The target is a bacterial arsenate reductase, an enzyme that reduces arsenate to arsenite, and the binder is an antibody Fv.

Target sequence: MLTVYGISNCDTIKKTLNWLKSNQMEFLFHDYKKQGVSRETIENWLSQTDWTTLVNKAGTTFKALSDEQKAAIVDSQSALELMLEKPSLIKRPVIENSGKIVKIGWKPEGL

Starting binder: VH: EVQLQQSGPELVKPGASVKVSCKASGYTFSDSVIYWVKQNHGESLEWIAYIFPPFGLTFYNQKFQGKATVTLDKSSSTAFMHLNSLTSEDSAVYYCARGPDPEDFWGQGTLVTVSA VL: QAVVTQESALTTSPGETVTLTCRSSTGLDMEKLGVNWVQEKPDHLFSGLIGVTGKRAPGVPARFSGSLTGDKAVLTITGAQTEDEAIYFCALPRKNRRVFGGGTKLTVL

Co-folded model of the target and the binder:
């Protein structure tokens, strides 16, 4: 089962979902802002990839962090706690197939 | 214009393997899923697999698990289907097809004949 | 077993309206899933006709239309022509798979 994690108002997410629909792909959508993200979900991702791959350092949420907050993110555990508190820090989309990460931070080509 | 060009016919012995190619042109290769279809005796169609060019995600019909392996080469805009351990039941015409809705384009087919 | 069934063969005449049916044998909601229609002309020439959203593919004549009601999809050819003699397959997406019907051979006499 494909699951797409992101934020429904994001243009990249809208394009991603429409692209999957137009290719007749079945998926679940998980909205970070409406549903949050569970500790178990982030722990599953961190077992498969590095926290620096998951955190969106180029986004406005990260740039709005204080210098003290940015300095506190030094390992997977500190990144986990911050992603739980501020799910908008997580790159989007995160795409899973039955719990396995397929892609992090993707946009469909030709859109 | 969109075109899917498949490799030519194959005549092989039981137990052999074949690799069918499907070269795409006329569109951005990563825009669409490629799927593979078996046509039995010129009649029924069976879906074999999808492959998703952007990241190589595959879905297989359980019937073809272990029989078929689909891959792609982005640099040549080509999809491949490898069939192993062939038997006479694998003799068929095999198609690649490109879908997005509403427009499906199909390759011309590749005849595979397994003969002792 | 086929999840999706179609008439095995139909005969019509030029100028007549003919309907081809595609039904779920398990009661799947085709209005929700959508149904794709594909034409096979002689020499293994496959082309898409109607996409899962009900839109005609580019270049498909307006005489082809599709409709969906519950567990039934219908392809209608309004004013059939001799060139419409072909095999017509329906297909539906399900759980990231594609399920084909058995195909309907249309003869236009």
């Amino acid at each position: 089962m494909l699951t797409v994690y992101g934020i429904s108002n994001c243009d990249t997410i809208k394009k991603t979902l429409n692209w999957l629909k137009s290719n007749q792909m079945e998926f679940l959508f998980h909205d970070y802002k409406k549903q949050g993200v569970s500790r178990e979900t982030i722990e599953n991702w961190l077992s498969q990839t590095d926290w620096t791959t998951l955190v969106n350092k180029a986004g406005t949420t990260f740039k709005a962090l204080s210098d003290e907050q940015k300095a506190a993110i030094v390992d997977s555990q500190s990144a986990l706690e911050l992603m739980l508190e501020k799910p908008s820090l997580i790159k989007r989309p995160v795409i899973e197939n039955s719990g396995k990460i397929v892609k992090i931070g993707w946009k469909p080509e030709g859109l | 214009e969109v075109q899917l060009q498949q490799s030519g016919p194959e005549l092989v012995k039981p137990g052999a393997s074949v690799k069918v190619s499907c070269k795409a042109s006329g569109y951005t290769f990563s825009d669409s899923v490629i799927y593979w279809v078996k046509q039995n005796h010129g009649e029924s169609l069976e879906w074999i697999a999808y492959i998703f060019p952007p990241f190589g995600l595959t879905f297989y019909n359980q019937k073809f698990q272990g029989k078929a392996t689909v891959t792609l080469d982005k640099s040549s805009s080509t999809a491949f289907m490898h069939l192993n351990s062939l038997t006479s039941e694998d003799s068929a015409v095999y198609y690649c097809a490109r879908g997005p809705d509403p427009e499906d384009f199909w390759g011309q087919g590749t005849l595979v004949t397994v003969s002792a | 077993q086929a999840v999706v069934t179609q008439e095995s063969a139909l005969t019509t005449s030029p100028g007549e309206t003919v309907t081809l049916t595609c039904r779920s044998s398990t009661g799947l909601d085709m209005e929700k899933l959508g149904v794709n229609w594909v034409q096979e002309k002689p020499d293994h020439l496959f082309s898409g006709l109607i996409g899962v959203t009900g839109k005609r593919a580019p270049g498909v004549p307006a005489r082809f239309s599709g409709s969906l009601t519950g567990d039934k999809a219908v392809l209608t050819i309004t004013g059939a022509q001799t060139e419409d003699e072909a095999i017509y397959f329906c297909a539906l997406p399900r759980k990231n798979r594609r399920v084909f019907g058995g195909g309907t051979k249309l003869t236009v006499l």

The site spans a helix bearing Trp19, Ser22 and Asn23, the following loop from Gln24 to Phe27, strand residues Leu2, Ile95, Asn97, Val102 and Lys103, and a later loop with Trp106 and Glu109. Binder residues carry H: for the heavy chain or L: for the light chain, and target residues have no prefix. Numbering is sequential along each chain.

All structures and binding effects here are computed estimates that experiments would have to confirm. Each round is compared with the parent sequence, the best design up to that point.

## Round 1: L:52 and L:96

What happens on mutating L:valine 52 to glutamine and L:asparagine 96 to tyrosine? L:Val52 rests against Gln24, while L:Asn96 touches Met25 and Glu26 and hydrogen-bonds to the Glu26 backbone.

Predicted affinity is lower, and the parent sequence stays. The variant has no reliable pose. Tyrosine may be too bulky to reproduce the backbone bond, but either mutation could be responsible.

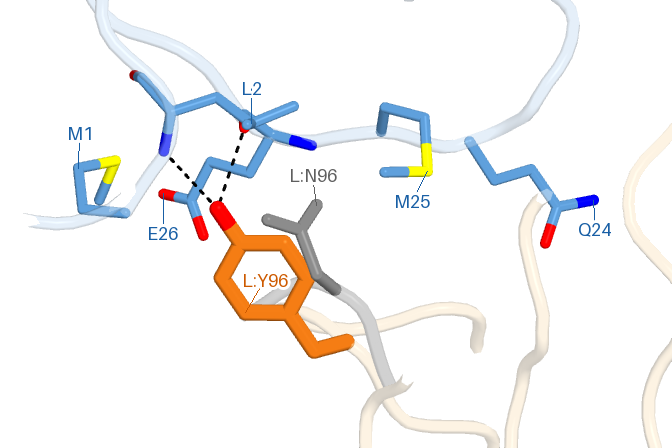
L:Asn96 to tyrosine near Gln24, Met25 and Glu26, with the old side chain gray, the new one orange and target residues blue. In every panel, a dashed line is a polar contact in that particular model; some don't hold up in repeat predictions, and the text doesn't count them.

## Round 2: L:93

L:Pro93, in CDR-L3, lies against Gln24. What does mutating L:proline 93 to alanine do?

Predicted affinity is about the same, so the mutation is not kept. Alanine still touches Gln24, and H:Pro100 now does too. A small nonpolar side chain seems sufficient here.

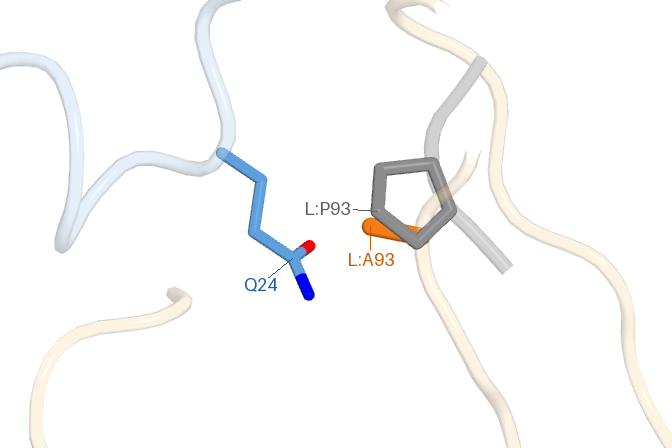
L:Pro93 to alanine beside Gln24.

## Round 3: L:96

How does L:asparagine 96 to aspartate fare, given that the original amide bonds to the Glu26 backbone and sits against Met25 and Glu26?

The calculation disfavors it, and asparagine remains. No dependable pose emerges. Aspartate has a similar shape, but it cannot donate a hydrogen bond and brings negative charge near Glu26. Both replacements tried here remove the amide, which may be what this spot needs.

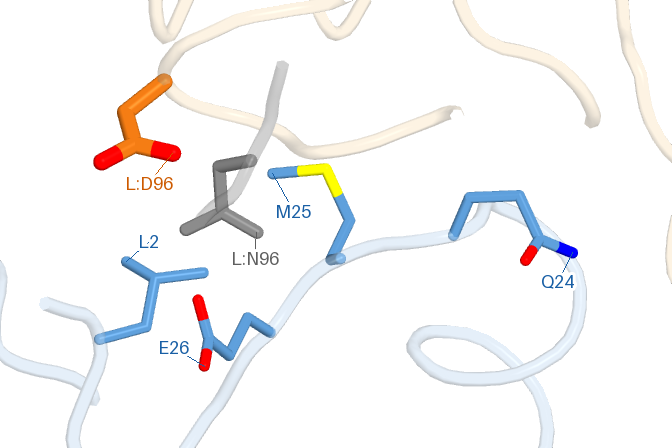
L:Asn96 to aspartate near Leu2, Gln24, Met25 and Glu26.

## Round 4: H:28

H:Thr28, in CDR-H1, makes no lasting contact with the target. What follows from H:threonine 28 to glycine?

The model sees essentially no difference, and the parent sequence stands. Glycine also stays clear of the target. H:Phe52 loses Leu20 and H:Leu57 loses Leu2, apparently at little cost.

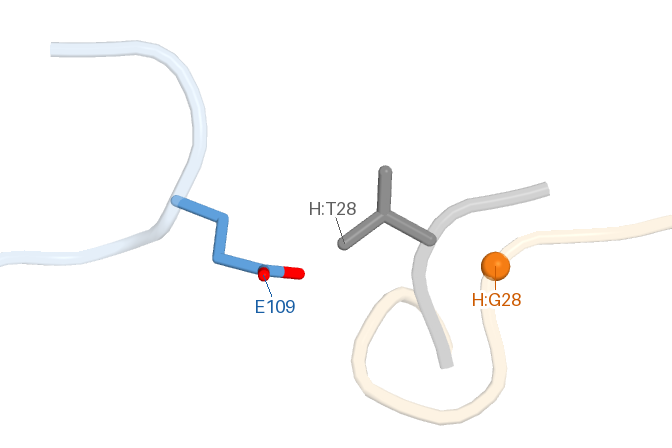
H:Thr28 to glycine, with Glu109 nearby.

## Round 5: H:30 and H:100

What about H:serine 30 to asparagine together with H:proline 100 to lysine? H:Ser30 only grazes Trp19, and H:Pro100 only grazes Ser22 and Asn23.

Predicted affinity is higher, and both mutations enter the parent sequence. H:Asn30 meets Glu109 and hydrogen-bonds to it, while H:Lys100 bonds to Ser22. H:Asp31 adds bonds to Trp19 and Asn23, although H:Val33 stops packing against Asn23. Longer side chains with hydrogen-bond donors plausibly suit this polar rim, but the credit cannot be divided.

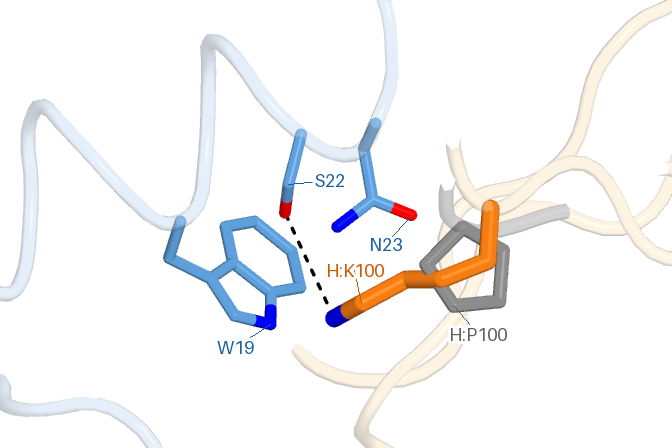
H:Pro100 to lysine beside Trp19, Ser22 and Asn23.

## Round 6: H:52

In the current parent sequence, H:Phe52 of CDR-H2 leans on Met25. What is the effect of H:phenylalanine 52 to leucine?

This variant is more likely to bind, by the model, and is carried forward. Leucine touches both Met25 and Trp19. H:Pro53 and H:Phe55 also reach Trp19, and H:Asn30 gains a backbone hydrogen bond to it, while an H:Asp31 bond to Trp19 and the H:Asp101 bond to Ser22 are lost. A smaller, still hydrophobic side chain probably lets the loop settle around the tryptophan.

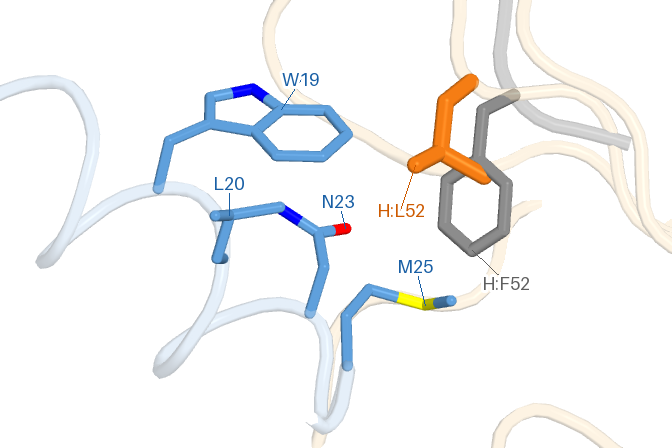
H:Phe52 to leucine among Trp19, Leu20, Asn23 and Met25.

## Round 7: L:94

Does L:arginine 94 to histidine matter, at a position that only brushes Glu26?

The calculation rates the two about equally, so arginine stays. Histidine's contact is just as faint, suggesting that arginine's positive charge contributes little despite the nearby glutamate.

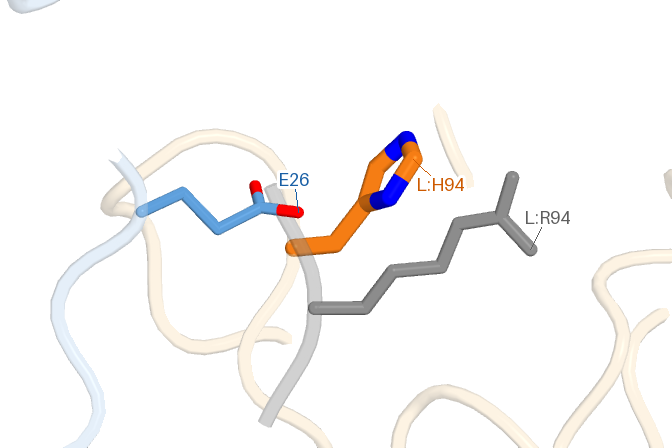
L:Arg94 to histidine near Glu26.

## Round 8: H:54 and H:57

H:Pro54 sits against Trp19 and Trp106, and H:Leu57 against Leu2 and Val102. What comes of mutating H:proline 54 to isoleucine and H:leucine 57 to phenylalanine?

Predicted affinity is much lower, and the pair is dropped. The model cannot place this variant with confidence. Proline may hold the loop in shape while fitting neatly against the tryptophan rings, though this round cannot separate its loss from the added bulk at H:57.

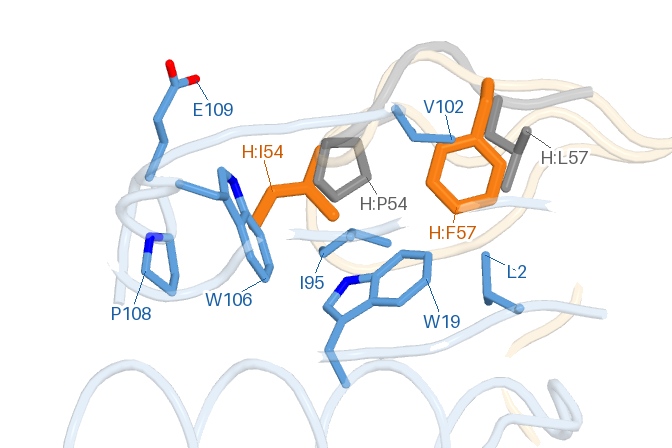
H:Pro54 to isoleucine and H:Leu57 to phenylalanine, laid onto the earlier pose near Leu2, Trp19, Val102 and Trp106.

## Round 9: L:53

What results from L:threonine 53 to serine, at a CDR-L2 position with no steady hold on the target?

The calculation favors it, and serine joins the parent sequence, although it makes no steady contact either. Elsewhere, H:Tyr50 replaces H:Phe59 against Met25, H:Phe59 meets Asn97, H:Gly99 forms a backbone hydrogen bond to Gln24, and H:Pro53 leaves Trp19. Any benefit appears indirect, and the contacts do not show how it arises.

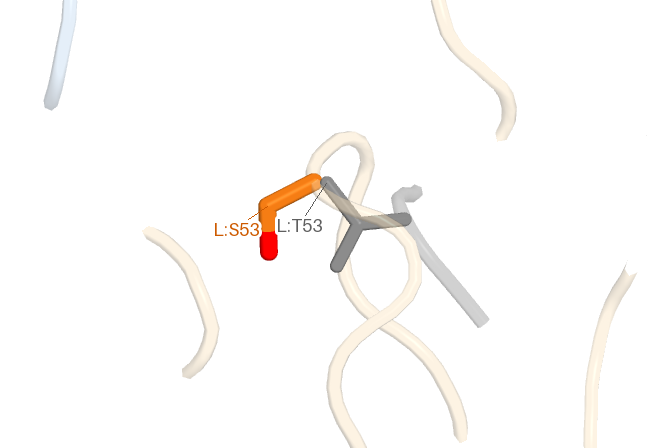
L:Thr53 to serine, with no target residue close enough to draw.

## Round 10: H:57

H:Leu57 now lies against Asn97 and Val102. How does H:leucine 57 to phenylalanine fare alone?

Predicted affinity hardly moves, and leucine is retained. Phenylalanine touches the same residues. H:Pro53 regains Trp19, but H:Phe55 loses Val102, H:Phe59 loses Asn97 and H:Gly99 loses Gln24. Tolerance of the ring points to the proline mutation as the likelier problem in round 8, although the parent sequence has since changed.

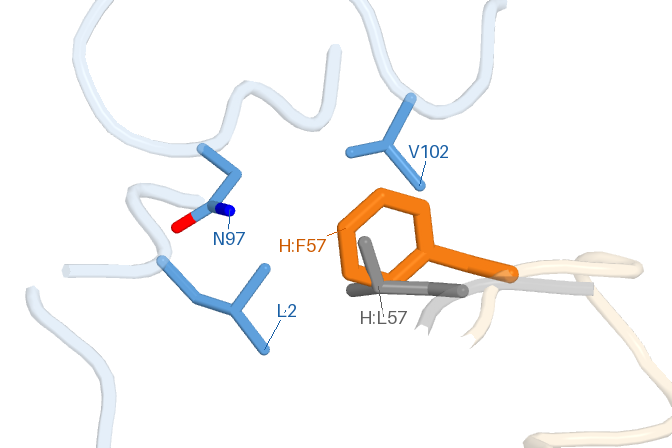
H:Leu57 to phenylalanine near Leu2, Asn97 and Val102.

## Round 11: H:32 and H:52

What if H:serine 32 to glycine is combined with H:leucine 52 to threonine? H:Ser32 skims Trp19 and Asn23, while H:Leu52 nestles against Trp19 and Met25.

The variant is far less likely to bind, by the model, and neither mutation is kept. Threonine holds Met25 but loses Trp19. H:Gly32 makes a backbone bond to Asn23 and some other contacts appear, yet H:Asn30 and H:Asp31 lose their backbone bonds to the helix. Threonine may be too small and polar, glycine may loosen CDR-H1, or both.

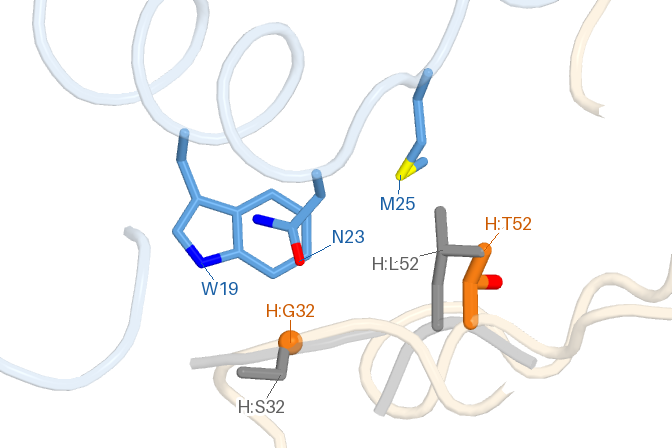
H:Leu52 to threonine and H:Ser32 to glycine beside Trp19, Asn23 and Met25.

## Round 12: H:55

H:Phe55 packs among Ile95, Val102, Lys103 and Trp106. What does H:phenylalanine 55 to tyrosine change?

Predicted affinity is lower, so phenylalanine stays. Tyrosine keeps Ile95 and Trp106 and touches Trp19, but loses Val102 and Lys103. Backbone bonds from H:Asp31 to Trp19 and from H:Gly99 to Gln24 also disappear. The added hydroxyl probably fits poorly in this largely nonpolar pocket and shifts the ring.

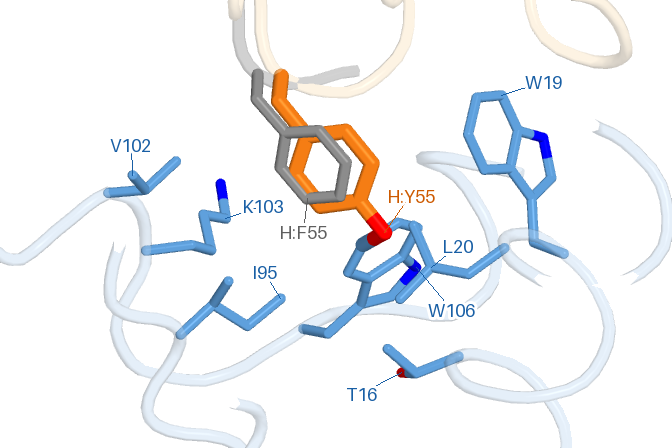
H:Phe55 to tyrosine among Trp19, Ile95, Val102, Lys103 and Trp106.

## Round 13: L:29

L:Asp29, in CDR-L1, has no persistent target contact. How does the model respond to L:aspartate 29 to valine?

The mutation is favored by the calculation and becomes part of the parent sequence. Valine also stays off the target. H:Asp31 gains a hydrogen bond to Trp19, H:Lys100 regains its bond to Ser22 and H:Asp101 packs against Ser22, while H:Asn30 loses its bond to Trp19. Removing a charge might alter the loop or the overall electrostatics, but the contacts leave the cause open.

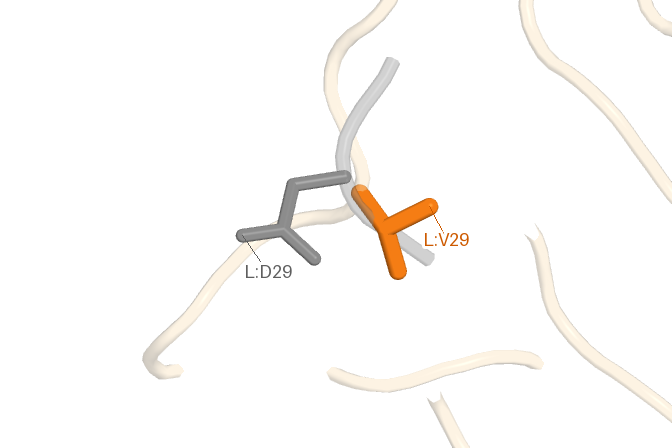
L:Asp29 to valine, with no target residue near enough to show.

## Round 14: L:33

What is the effect of L:leucine 33 to serine, where leucine rests on Gln24?

By the model, binding is less likely, and leucine remains. Serine makes no lasting target contact. Among other shifts, H:Phe55 leaves Trp19 and H:Phe59 leaves Asn97. Serine is probably too short to cover Gln24.

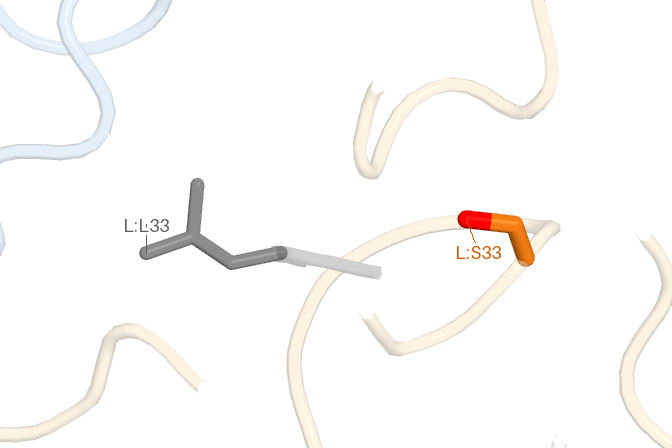
L:Leu33 to serine, with the old binder laid onto the new pose and no target residue in drawing range.

## Round 15: H:31 and H:52

H:Asp31 hydrogen-bonds to Trp19 and Asn23, and H:Leu52 touches Trp19 and Met25. What follows from H:aspartate 31 to tryptophan with H:leucine 52 to isoleucine?

The calculation disfavors the pair, leaving the parent sequence unchanged. Tryptophan keeps a backbone bond to Trp19 and spreads across Trp19, Trp106, Pro108 and Glu109, but the other H:Asp31 bonds vanish. Isoleucine retains leucine's partners, while H:Tyr50 loses Met25 and L:Asn96 stops packing on Glu26. The broader packing may not repay the lost hydrogen bonds, though isoleucine's different branching could also be at fault.

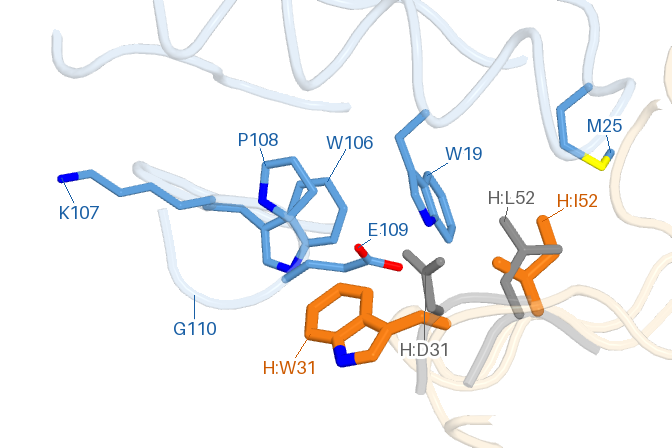
H:Asp31 to tryptophan and H:Leu52 to isoleucine near Trp19, Met25, Trp106, Pro108 and Glu109.

## The resulting design

The best design comes from round 13 and carries H:Asn30, H:Leu52, H:Lys100, L:Val29 and L:Ser53. Its predicted affinity is much higher than that of the starting binder, and its interface is modelled with confidence.

Final binder: VH: EVQLQQSGPELVKPGASVKVSCKASGYTFNDSVIYWVKQNHGESLEWIAYILPPFGLTFYNQKFQGKATVTLDKSSSTAFMHLNSLTSEDSAVYYCARGKDPEDFWGQGTLVTVSA VL: QAVVTQESALTTSPGETVTLTCRSSTGLVMEKLGVNWVQEKPDHLFSGLIGVSGKRAPGVPARFSGSLTGDKAVLTITGAQTEDEAIYFCALPRKNRRVFGGGTKLTVL

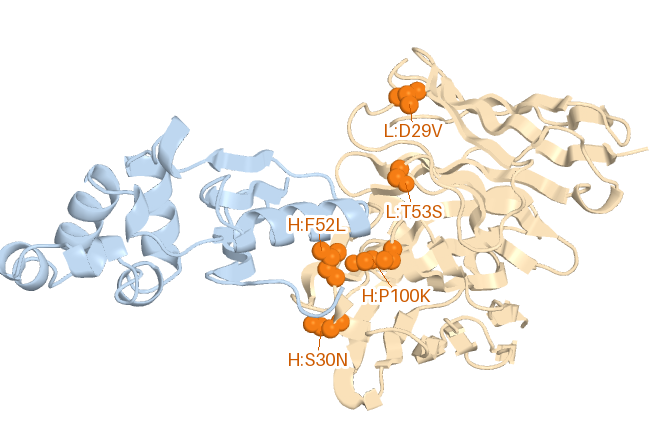
The whole final complex, with the target pale blue, the binder pale orange and side chains that differ from the start as orange spheres.

## What this target wants

The predictions favor a closely fitted hydrophobic CDR-H2. Leucine at H:52 bridges Trp19 and Met25, proline at H:54 meets Trp19 and Trp106, and phenylalanine at H:55 occupies the pocket by Ile95 and Val102. H:57 accepts leucine or phenylalanine.

Around that core, the favored design supplies hydrogen bonds: H:Asp31 to Trp19 and Asn23, H:Lys100 and the H:Asp101 backbone to Ser22, and the L:Asn96 amide to the Glu26 backbone. Gln24 takes bonds from H:Gly99, H:Asp104 and L:Arg98, with nonpolar cover from L:Leu33 and L:Val52. Serine at L:53 and valine at L:29 are also favored, for unclear reasons.

The calculations argue against a hydroxyl on the H:55 ring, a negative charge at L:96 and a short polar side chain at L:33. Replacing H:Pro54, H:Asp31 or H:Leu52 also looks risky, although that evidence comes only from paired mutations.